The most distinctive feature of this site is an arginine standing on a strand among mostly uncharged neighbors. It offers a binder a positive charge to pair with and a long side chain to lie against. The target is adenosylmethionine-8-amino-7-oxononanoate aminotransferase from an Opitutae bacterium, and the sequence below may be one domain of it.

Target sequence: MLASGQVAERASLLGHEMEAAFTGHAHVRTFRQLGLTGSVEFKPASVDCWPTDTRAGYRVALAARRHGLVIRPLGDSILFVPPISIQADEVKHLVRAVRLAMDDTLSSLPTATR

The arginine is R32. Beside it on the strands are Q33, L34, T37, G38, S39 and L79. Loops supply a second arginine, R72, along with M1, P73, L74 and the run V81, P82, P83 and I84. The binder was a 68-residue minibinder with three helices.

Starting binder sequence: SPPENPSEPVFEALDRIAEIGRDDRAAVERILDDGLREYERRLRRNGVTDAAEITAALREFLLDVIFN

Backbone model:
Amino acid sequence: MLASGQVAERASLLGHEMEAAFTGHAHVRTFRQLGLTGSVEFKPASVDCWPTDTRAGYRVALAARRHGLVIRPLGDSILFVPPISIQADEVKHLVRAVRLAMDDTLSSLPTATR
Amino acid sequence: SPPENPSEPVFEALDRIAEIGRDDRAAVERILDDGLREYERRLRRNGVTDAAEITAALREFLLDVIFN
């Protein structure tokens, strides 16, 4: 009962944090949420596709480890399945760490546009 | 609180799926279903009465992400 209500609150917080971080972002193609589970698919800022073998999800996942977050790459996406016991500050950290990892990685695209 | 317990089997399944790739859909589904079964068991041990509904919805979500 109480645990159920706390999970719903954390999921709502995650949704708000993801909306703030990813809506309209130049490197986000789409993001999805189901409860505490989420995914973010990445894209290049100025072209439609990544160069062959970019593996954007892997690059972001590797960078996220440097920000204290373990997430799972899948192609050009990352997925996270946090524990149901996740706290509000950990939800905020998760989303922030993904954004920092994106900034560390995706902004240095293979071919700079001028 | 410790983030390690209920969802860890799903993490392990996703790691394995990333390693083998998505060409063999039956293998992907088997790996995912094994992880989700263990996650469901852990949810039930933590008093989550709708564990089957949660894991079924999660299965649909994850398969959509993996294959779309």
């Amino acid at each position: 009962m109480l645990a159920s209500g706390q999970v719903a609150e954390r999921a709502s917080l995650l949704g708000h944090e993801m909306e703030a971080a990813f809506t309209g972002h130049a490197h986000v193609r789409t993001f999805r949420q189901l409860g505490l589970t989420g995914s973010v698919e990445f894209k290049p800022a100025s072209v439609d596709c990544w160069p062959t073998d970019t593996r954007a999800g892997y690059r972001v996942a590797l960078a996220a480890r440097r920000h204290g977050l373990v997430i799972r790459p899948l192609g050009d996406s990352i997925l996270f399945v946090p524990p149901i016991s996740i706290q509000a500050d950990e939800v905020k950290h998760l989303v922030r760490a993904v954004r920092l990892a994106m900034d560390d990685t995706l902004s240095s695209l293979p071919t700079a546009t001028r | 609180s410790p983030p390690e317990n209920p969802s860890e089997p799903v993490f392990e399944a996703l790691d394995r799926i990333a390693e083998i790739g998505r060409d063999d859909r039956a293998a992907v589904e088997r790996i995912l279903d094994d992880g989700l079964r263990e996650y469901e068991r852990r949810l039930r041990r933590n008093g989550v009465t709708d564990a089957a509904e949660i894991t079924a919805a999660l299965r649909e979500f994850l398969l959509d992400v993996i294959f779309n």

All structures here, and every verdict on whether a change helped or hurt, came from computation; no binding was measured. The starting design had no reliably modelled position on the target, so at first its residues could not be assigned contacts. Each round altered the reference, meaning the best design so far, and was compared with it.

The first round made three changes in helix 3 of the binder: A57I, L62F and V65Y. What the old residues touched was unknown. The variant ranked worse, and the reference was kept. The new side chains could not be placed reliably either. All three are larger than those they replaced, so crowding is a possible reason, but the round cannot say which change mattered.

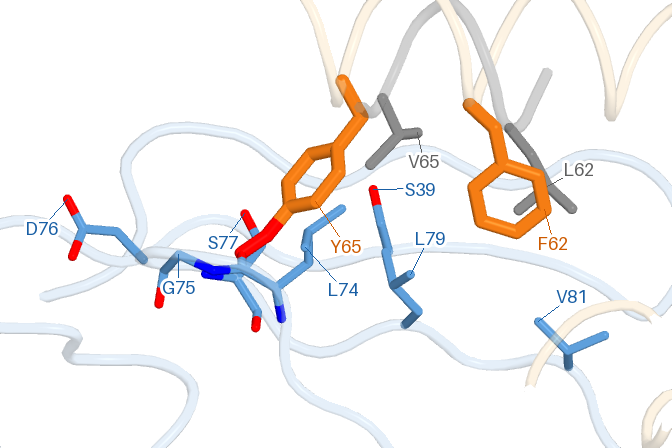
V65Y and L62F in close-up, with the old side chains gray, the new ones orange and target residues, among them S39, L74, L79 and V81, in blue. Only one of the repeated predictions is pictured each time, with dashes for its possible hydrogen bonds; some don't hold up in repeat predictions, and the text doesn't count them.

Next came P2S, in the loop at the start of the binder. It exchanged a rigid proline for a small polar serine, again with no dependable contacts for the old residue. Predicted binding was about the same, so the reference stayed. S2 had no reliable contacts either, and nothing in the model explains the result further.

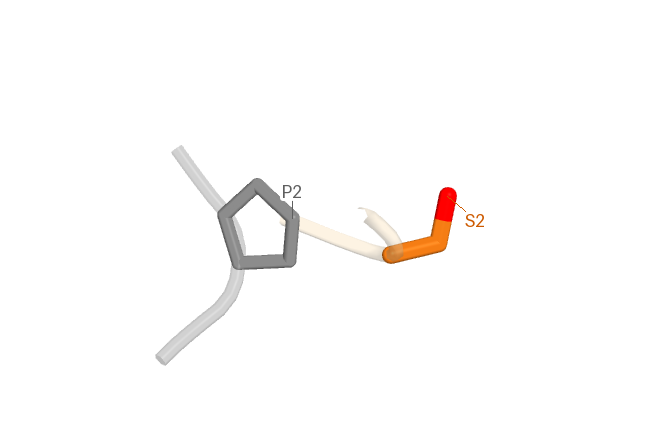
P2S in close-up, with the old binder laid onto the new pose and no target residue close enough to be drawn.

The third round paired S1Q, in the same opening loop, with L62Y in helix 3. Neither original residue had a trustworthy placement. Predicted binding was weaker, and the reference was unchanged. The new contacts were also unresolved. Tyrosine is bulkier and more polar than leucine, which may have suited position 62 poorly, but S1Q changed too and the effects cannot be separated.

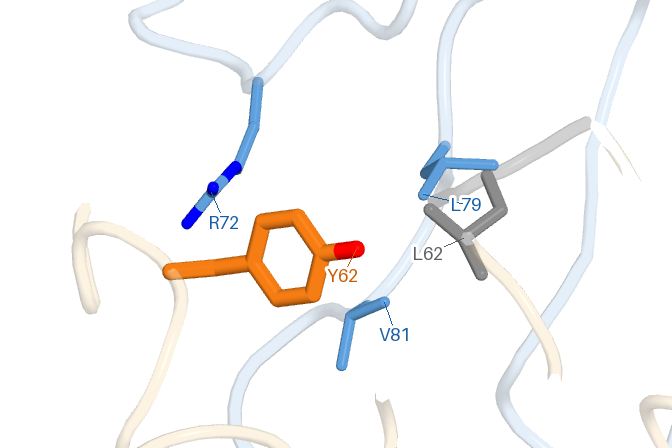
L62Y in close-up, with the old binder laid onto the new pose and target residues R72, L79 and V81 drawn.

L43F then tested a flat aromatic ring in place of a branched leucine in helix 2. The leucine's partners on the target were not known. The modelled interface neither improved nor deteriorated appreciably, and L43 was retained. With F43 still not reliably placed, the contacts offer no reason.

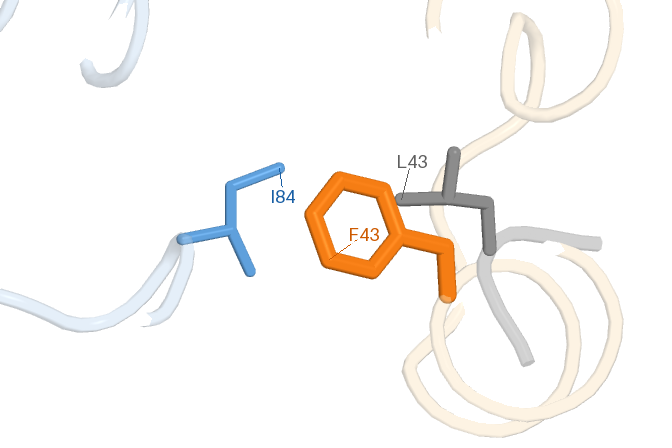
L43F in close-up beside I84 of the target.

In the loop between helices 2 and 3, V48L added a little greasy bulk. The valine had no assignable contact beforehand. This change ranked level with the reference, which carried on as it was. L48 had no dependable contact, and the two side chains are alike in being nonpolar, so a small effect is unsurprising.

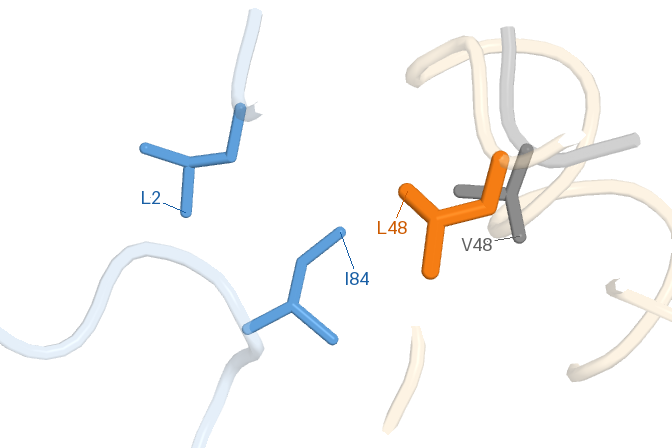
V48L in close-up, with target residues L2 and I84 drawn.

Position 43 in helix 2 was revisited with L43T, which gave up leucine's bulk for a smaller, partly polar side chain. The old contact was still unknown. Predicted affinity was roughly unchanged, and leucine stayed. Neither phenylalanine nor threonine had moved the prediction much here, but without a settled pose that says little about what the position needs.

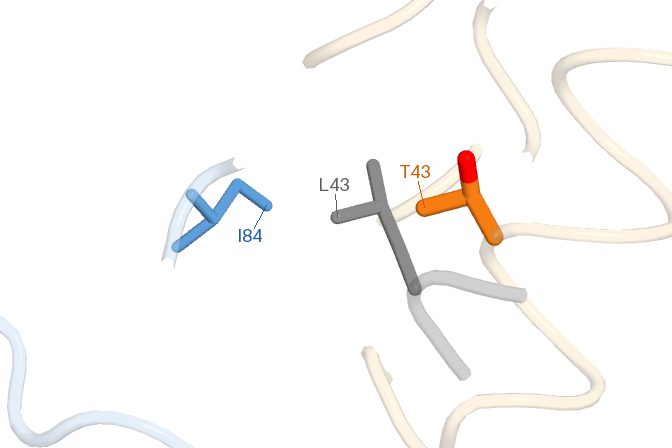
L43T in close-up beside I84 of the target.

The seventh round combined Y39H in helix 2 with L62I and D64N in helix 3. D64N is the notable one, since it removes a negative charge. None of the three old residues could be given a target partner. The variant was predicted to bind about as well as the reference, which was not replaced. The new residues were no better placed, so the contacts do not show whether the changes were harmless or offset one another.

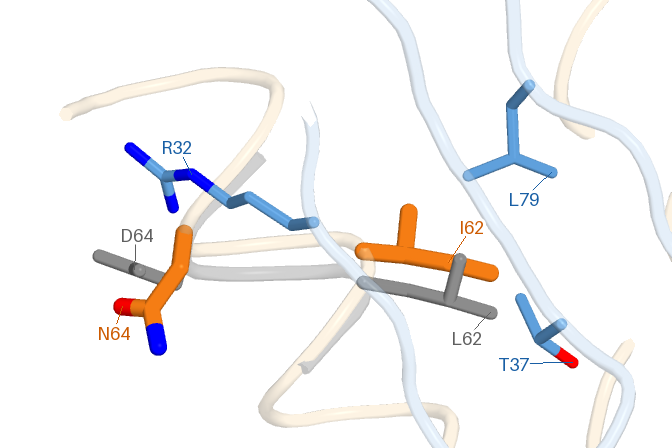
D64N and L62I in close-up, with R32, T37 and L79 of the target drawn.

F11V and V48I came together next. The first, in helix 1, cut a large aromatic side chain down to a small branched one; the second, in the loop before helix 3, slightly enlarged a nonpolar one. The earlier contacts were unknown. The pair ranked better and became the new reference. The model now had a confident pose, with V11 lying against R72 of the target and I48 making no lasting contact. The smaller side chain may simply fit better beside R72, though the two changes were not tested apart.

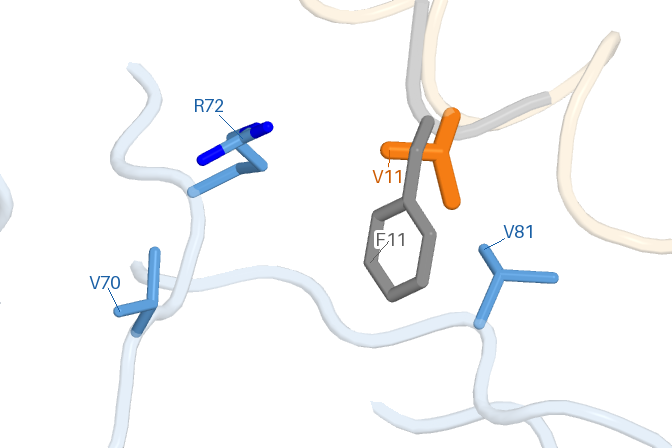
F11V in close-up, with V70, R72 and V81 of the target drawn.

With a settled pose, old contacts could be read. A57, in helix 3, rested against L34 of the target, and A57K put a long, positively charged side chain there. Predicted binding was much weaker, and alanine was kept. The variant lost its confident placement, so K57 has no contacts to report. A charge beside a greasy leucine, on a side chain far larger than alanine, is a likely reason.

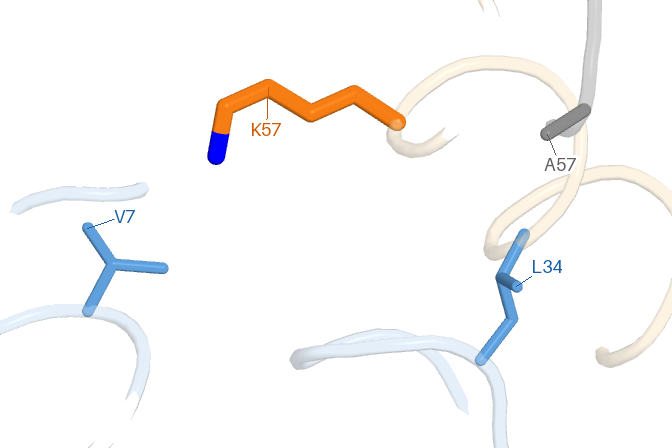
A57K in close-up, with the variant laid onto the earlier design's pose and target residues V7 and L34 drawn.

L14A and R22M were then tried together. L14, in helix 1, sat against L79, while R22, in the loop after that helix, had only slight contact with L74. The modelled interface deteriorated severely, and both changes were dropped. No reliable pose remained. Alanine leaves much less nonpolar surface to cover L79, which plausibly contributed, but R22M was present too.

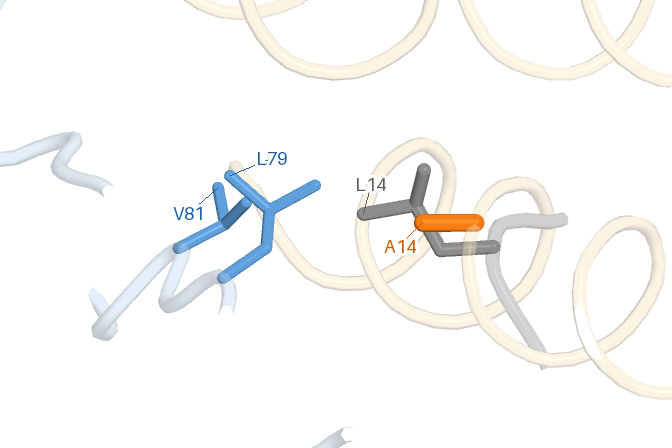
L14A in close-up, with the variant laid onto the earlier design's pose and target residues L79 and V81 drawn.

F61, in helix 3, had the broadest reach of any residue examined so far, covering R32, Q33, L34, T37 and G38. F61M kept a greasy side chain but gave up the aromatic ring. This change was expected to reduce affinity greatly, and phenylalanine stayed. M61 had no dependable contacts. Since this was the only change, the loss can be laid to it, and the likely reason is that flexible methionine does not replace the ring's broad, flat surface.

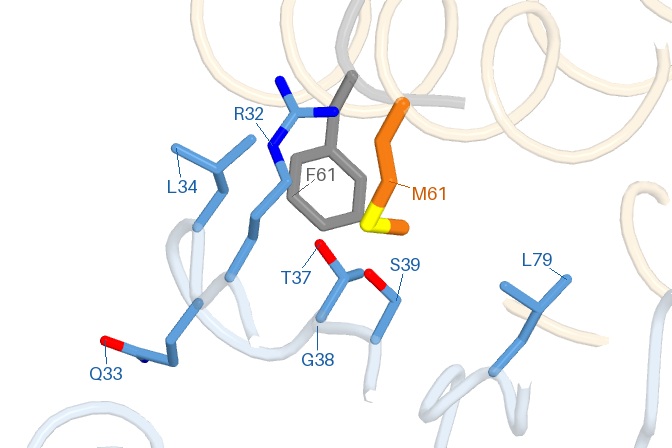
F61M in close-up, with target residues including R32, L34, T37 and G38 drawn.

The same position was then given an acid, F61D. The phenylalanine's contacts were those just described, and R32 among them might seem to invite a negative charge. The variant ranked far worse, and F61 remained. The confident pose was lost once more. Aspartate is small and charged, so any attraction to R32 apparently did not make up for the missing aromatic surface.

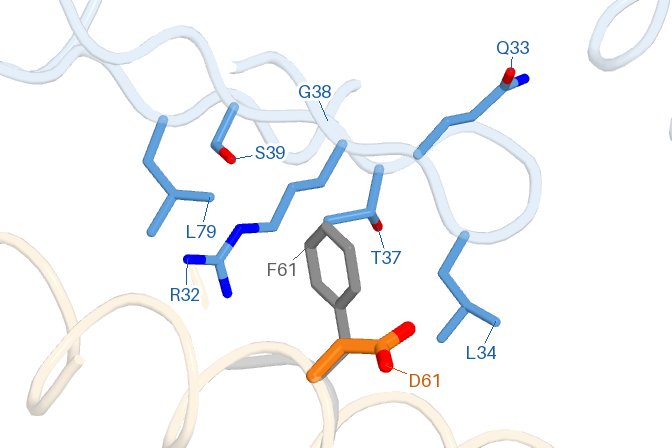
F61D in close-up, with the variant laid onto the earlier design's pose and target residues including R32, L34, T37 and G38 drawn.

N5L and V11R changed the binder's opening loop and helix 1. N5 leaned on P83, and V11 on R72. The pair was predicted to impair binding, and neither was adopted. L5 kept only a faint contact with P83. R11 still lay along R72, but with two positive charges close together, and the binder's S7 lost its contact with V81. Repulsion between the arginines is a reasonable suspicion, though N5L may share the blame.

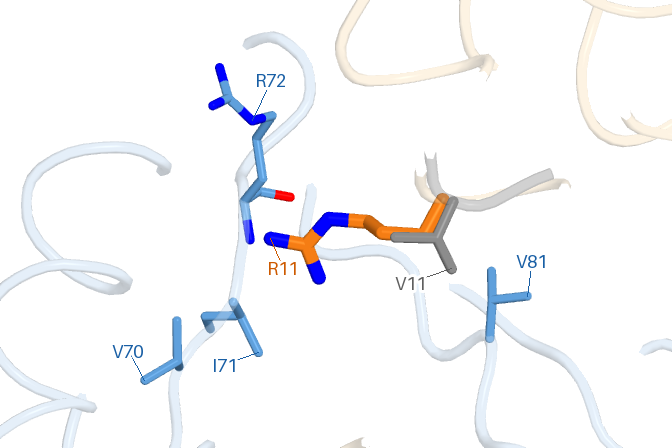
V11R in close-up, with V70, I71, R72 and V81 of the target drawn.

A18, in helix 1, had only a light contact with P73. A18L offered more nonpolar surface to the loop. Predicted binding was weaker, and alanine was retained. L18 did reach L74, which on its own looks like a gain, so the contacts do not explain the result. The larger side chain may have cost something elsewhere.

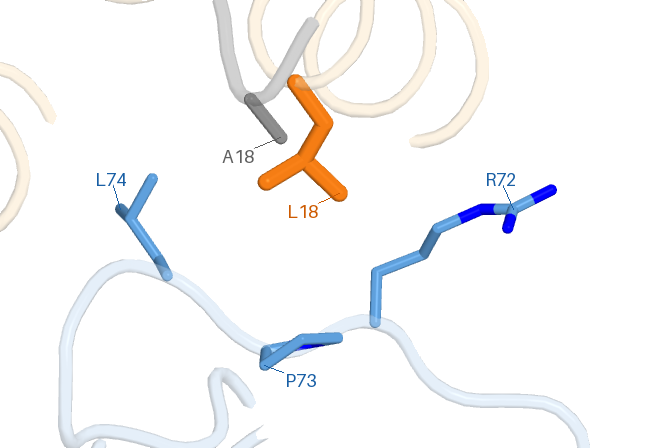
A18L in close-up, with R72, P73 and L74 of the target drawn.

P6, in the opening loop, rested against I84. P6D replaced that rigid, nonpolar residue with a short acid. The change was predicted to improve binding, and the reference now carried D6. The new side chain touched P83 as well as I84 and formed a hydrogen bond to the backbone of I84. The binder's S7 lost its hydrogen bond to the backbone of P82, so the gain was not free. The added polar contact is the likeliest reason for the improvement.

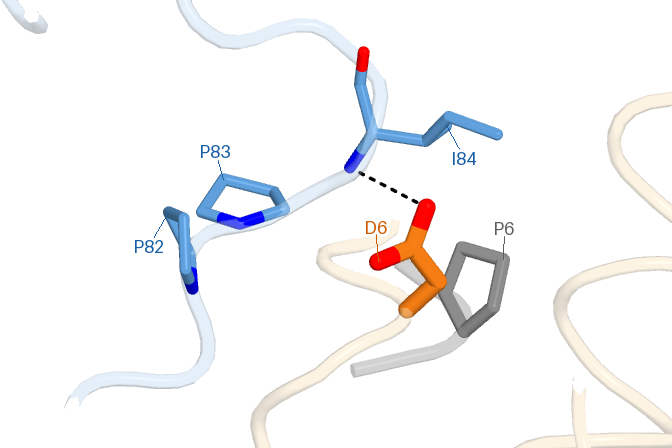
P6D in close-up, with P82, P83 and I84 of the target drawn.

D6E and L14H followed as a pair. D6 had the contacts just described, and L14 still sat against L79. Predicted affinity fell sharply, and both original residues were kept. The pose was no longer reliable. Glutamate keeps the charge but is longer, and histidine is more polar than leucine; either mismatch could be responsible, and the round does not separate them.

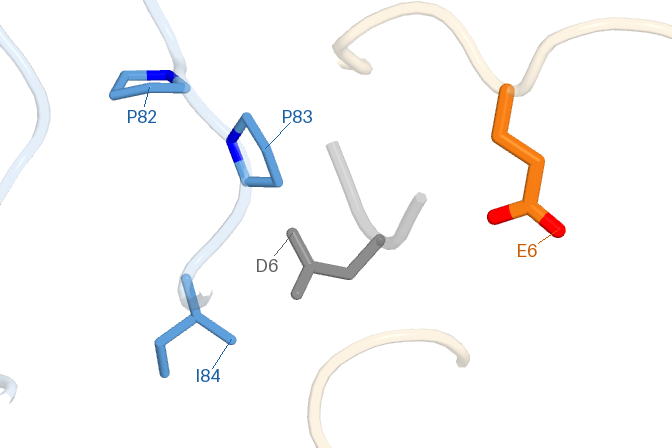
D6E in close-up, with the variant laid onto the earlier design's pose and target residues P82, P83 and I84 drawn.

Another pair, D6M and A57W, replaced the acid at position 6 with a nonpolar side chain and the small alanine in helix 3 with the largest aromatic one. D6 held its hydrogen bond and its contacts with P83 and I84, while A57 now only grazed L34. The modelled interface was much worse, and the reference stood. No dependable contacts survived. Methionine cannot supply the acid's hydrogen bond, and tryptophan may be too large near L34, but the shares are unknown.

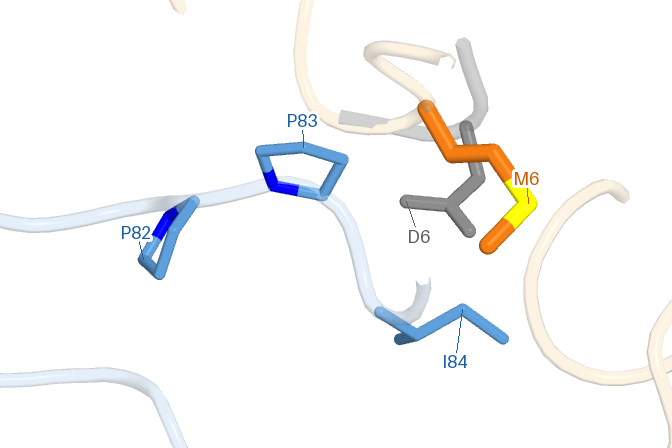
D6M in close-up, with P82, P83 and I84 of the target drawn.

N5Y and D64E altered the opening loop and helix 3. N5 lay against P83, and D64 formed a salt bridge with R32. The variant ranked worse, so both were discarded. Y5 held no lasting contact, and E64 still lay along R32 but without the salt bridge. Losing that charge pairing is a plausible cause, as is losing the contact at P83.

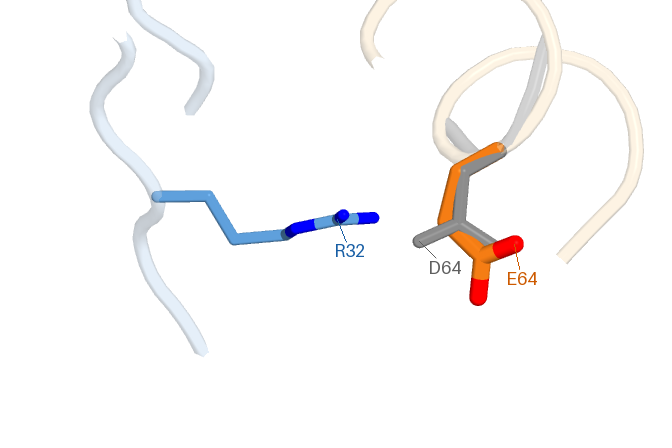
D64E in close-up beside R32 of the target.

Three changes were then made at once: S7A in helix 1, Y39S in helix 2 and L58Q in helix 3. S7 touched V81 and hydrogen-bonded to its backbone, Y39 had no lasting contact, and L58 sat against T37. The combination is expected to enhance affinity, and it became the new reference. A7 gave up the hydrogen bond but touched V81, P82 and P83, and Q58 formed a hydrogen bond with T37. V11 gained contact with V81, while L62 lost its contact with L79. A small nonpolar residue by the prolines and a polar one by T37 both make chemical sense, but the credit cannot be divided. S39 touched nothing lasting, so its role is unclear.

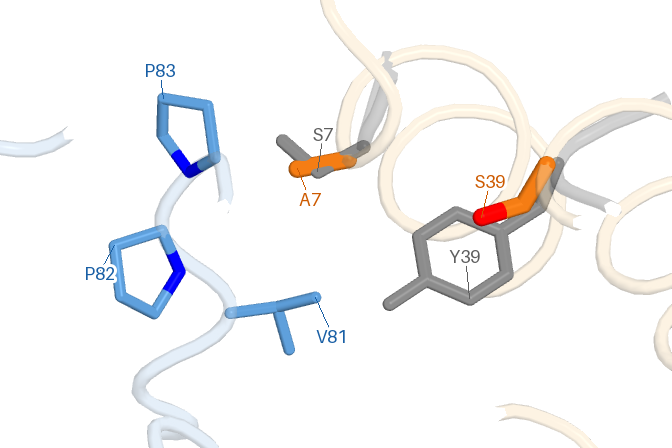
S7A and Y39S in close-up, with V81, P82 and P83 of the target drawn.

That last reference is the best design overall. It carries P6D, S7A, F11V, Y39S, V48I and L58Q, and is predicted to bind far better than the starting design, with a confident modelled interface.

Final binder sequence: SPPENDAEPVVEALDRIAEIGRDDRAAVERILDDGLRESERRLRRNGITDAAEITAAQREFLLDVIFN

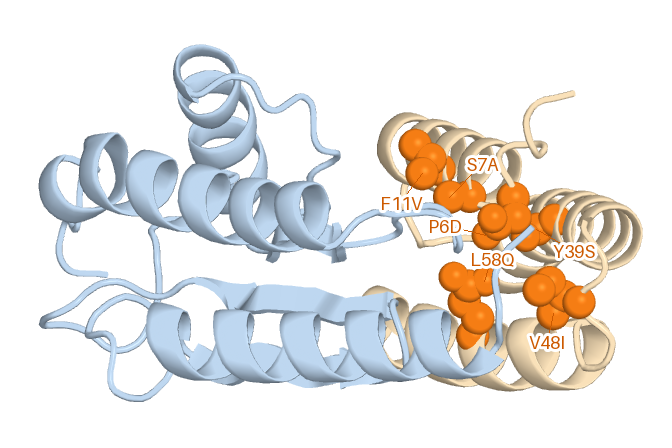
The whole final complex, with the target pale blue, the binder pale orange and the side chains that differ from the start shown as orange spheres.

For this target, the predictions favor an aromatic anchor above all. F61 spans R32 through G38, and neither methionine nor aspartate could stand in for it when changed alone. Next to it, D64 pairs with R32; glutamate did worse there, though alongside another change. Position 57 is best kept small: lysine alone was very damaging, and tryptophan failed in company.

On helix 1, L14 supplies nonpolar bulk against L79, and its alanine and histidine variants both did badly, each with a partner change. V11 suits the space by R72 and V81, where a second positive charge looks unwise. D15 forms a salt bridge with R72, a sensible pairing that was never tested by change. A18 is better left small, even though leucine gained a contact.

At the proline-rich loop, the predictions favor a short acid at position 6, reaching the backbone of I84, with N5 and a small A7 alongside. Longer or nonpolar replacements for D6 fared badly, but never alone. L43 and I48 add nonpolar contact with I84; the early trials at those positions had no settled pose and teach little. Q58 suits T37, while V65 covers S39 and L79, and I66 covers L74.

The pattern to carry forward is acids for the arginines, a broad ring across the strand, and modest nonpolar side chains elsewhere. The things to avoid are added positive charge near R72 or L34, and extra bulk where the helices sit close. A new contact is not proof of a better design, and changes made together still need testing apart.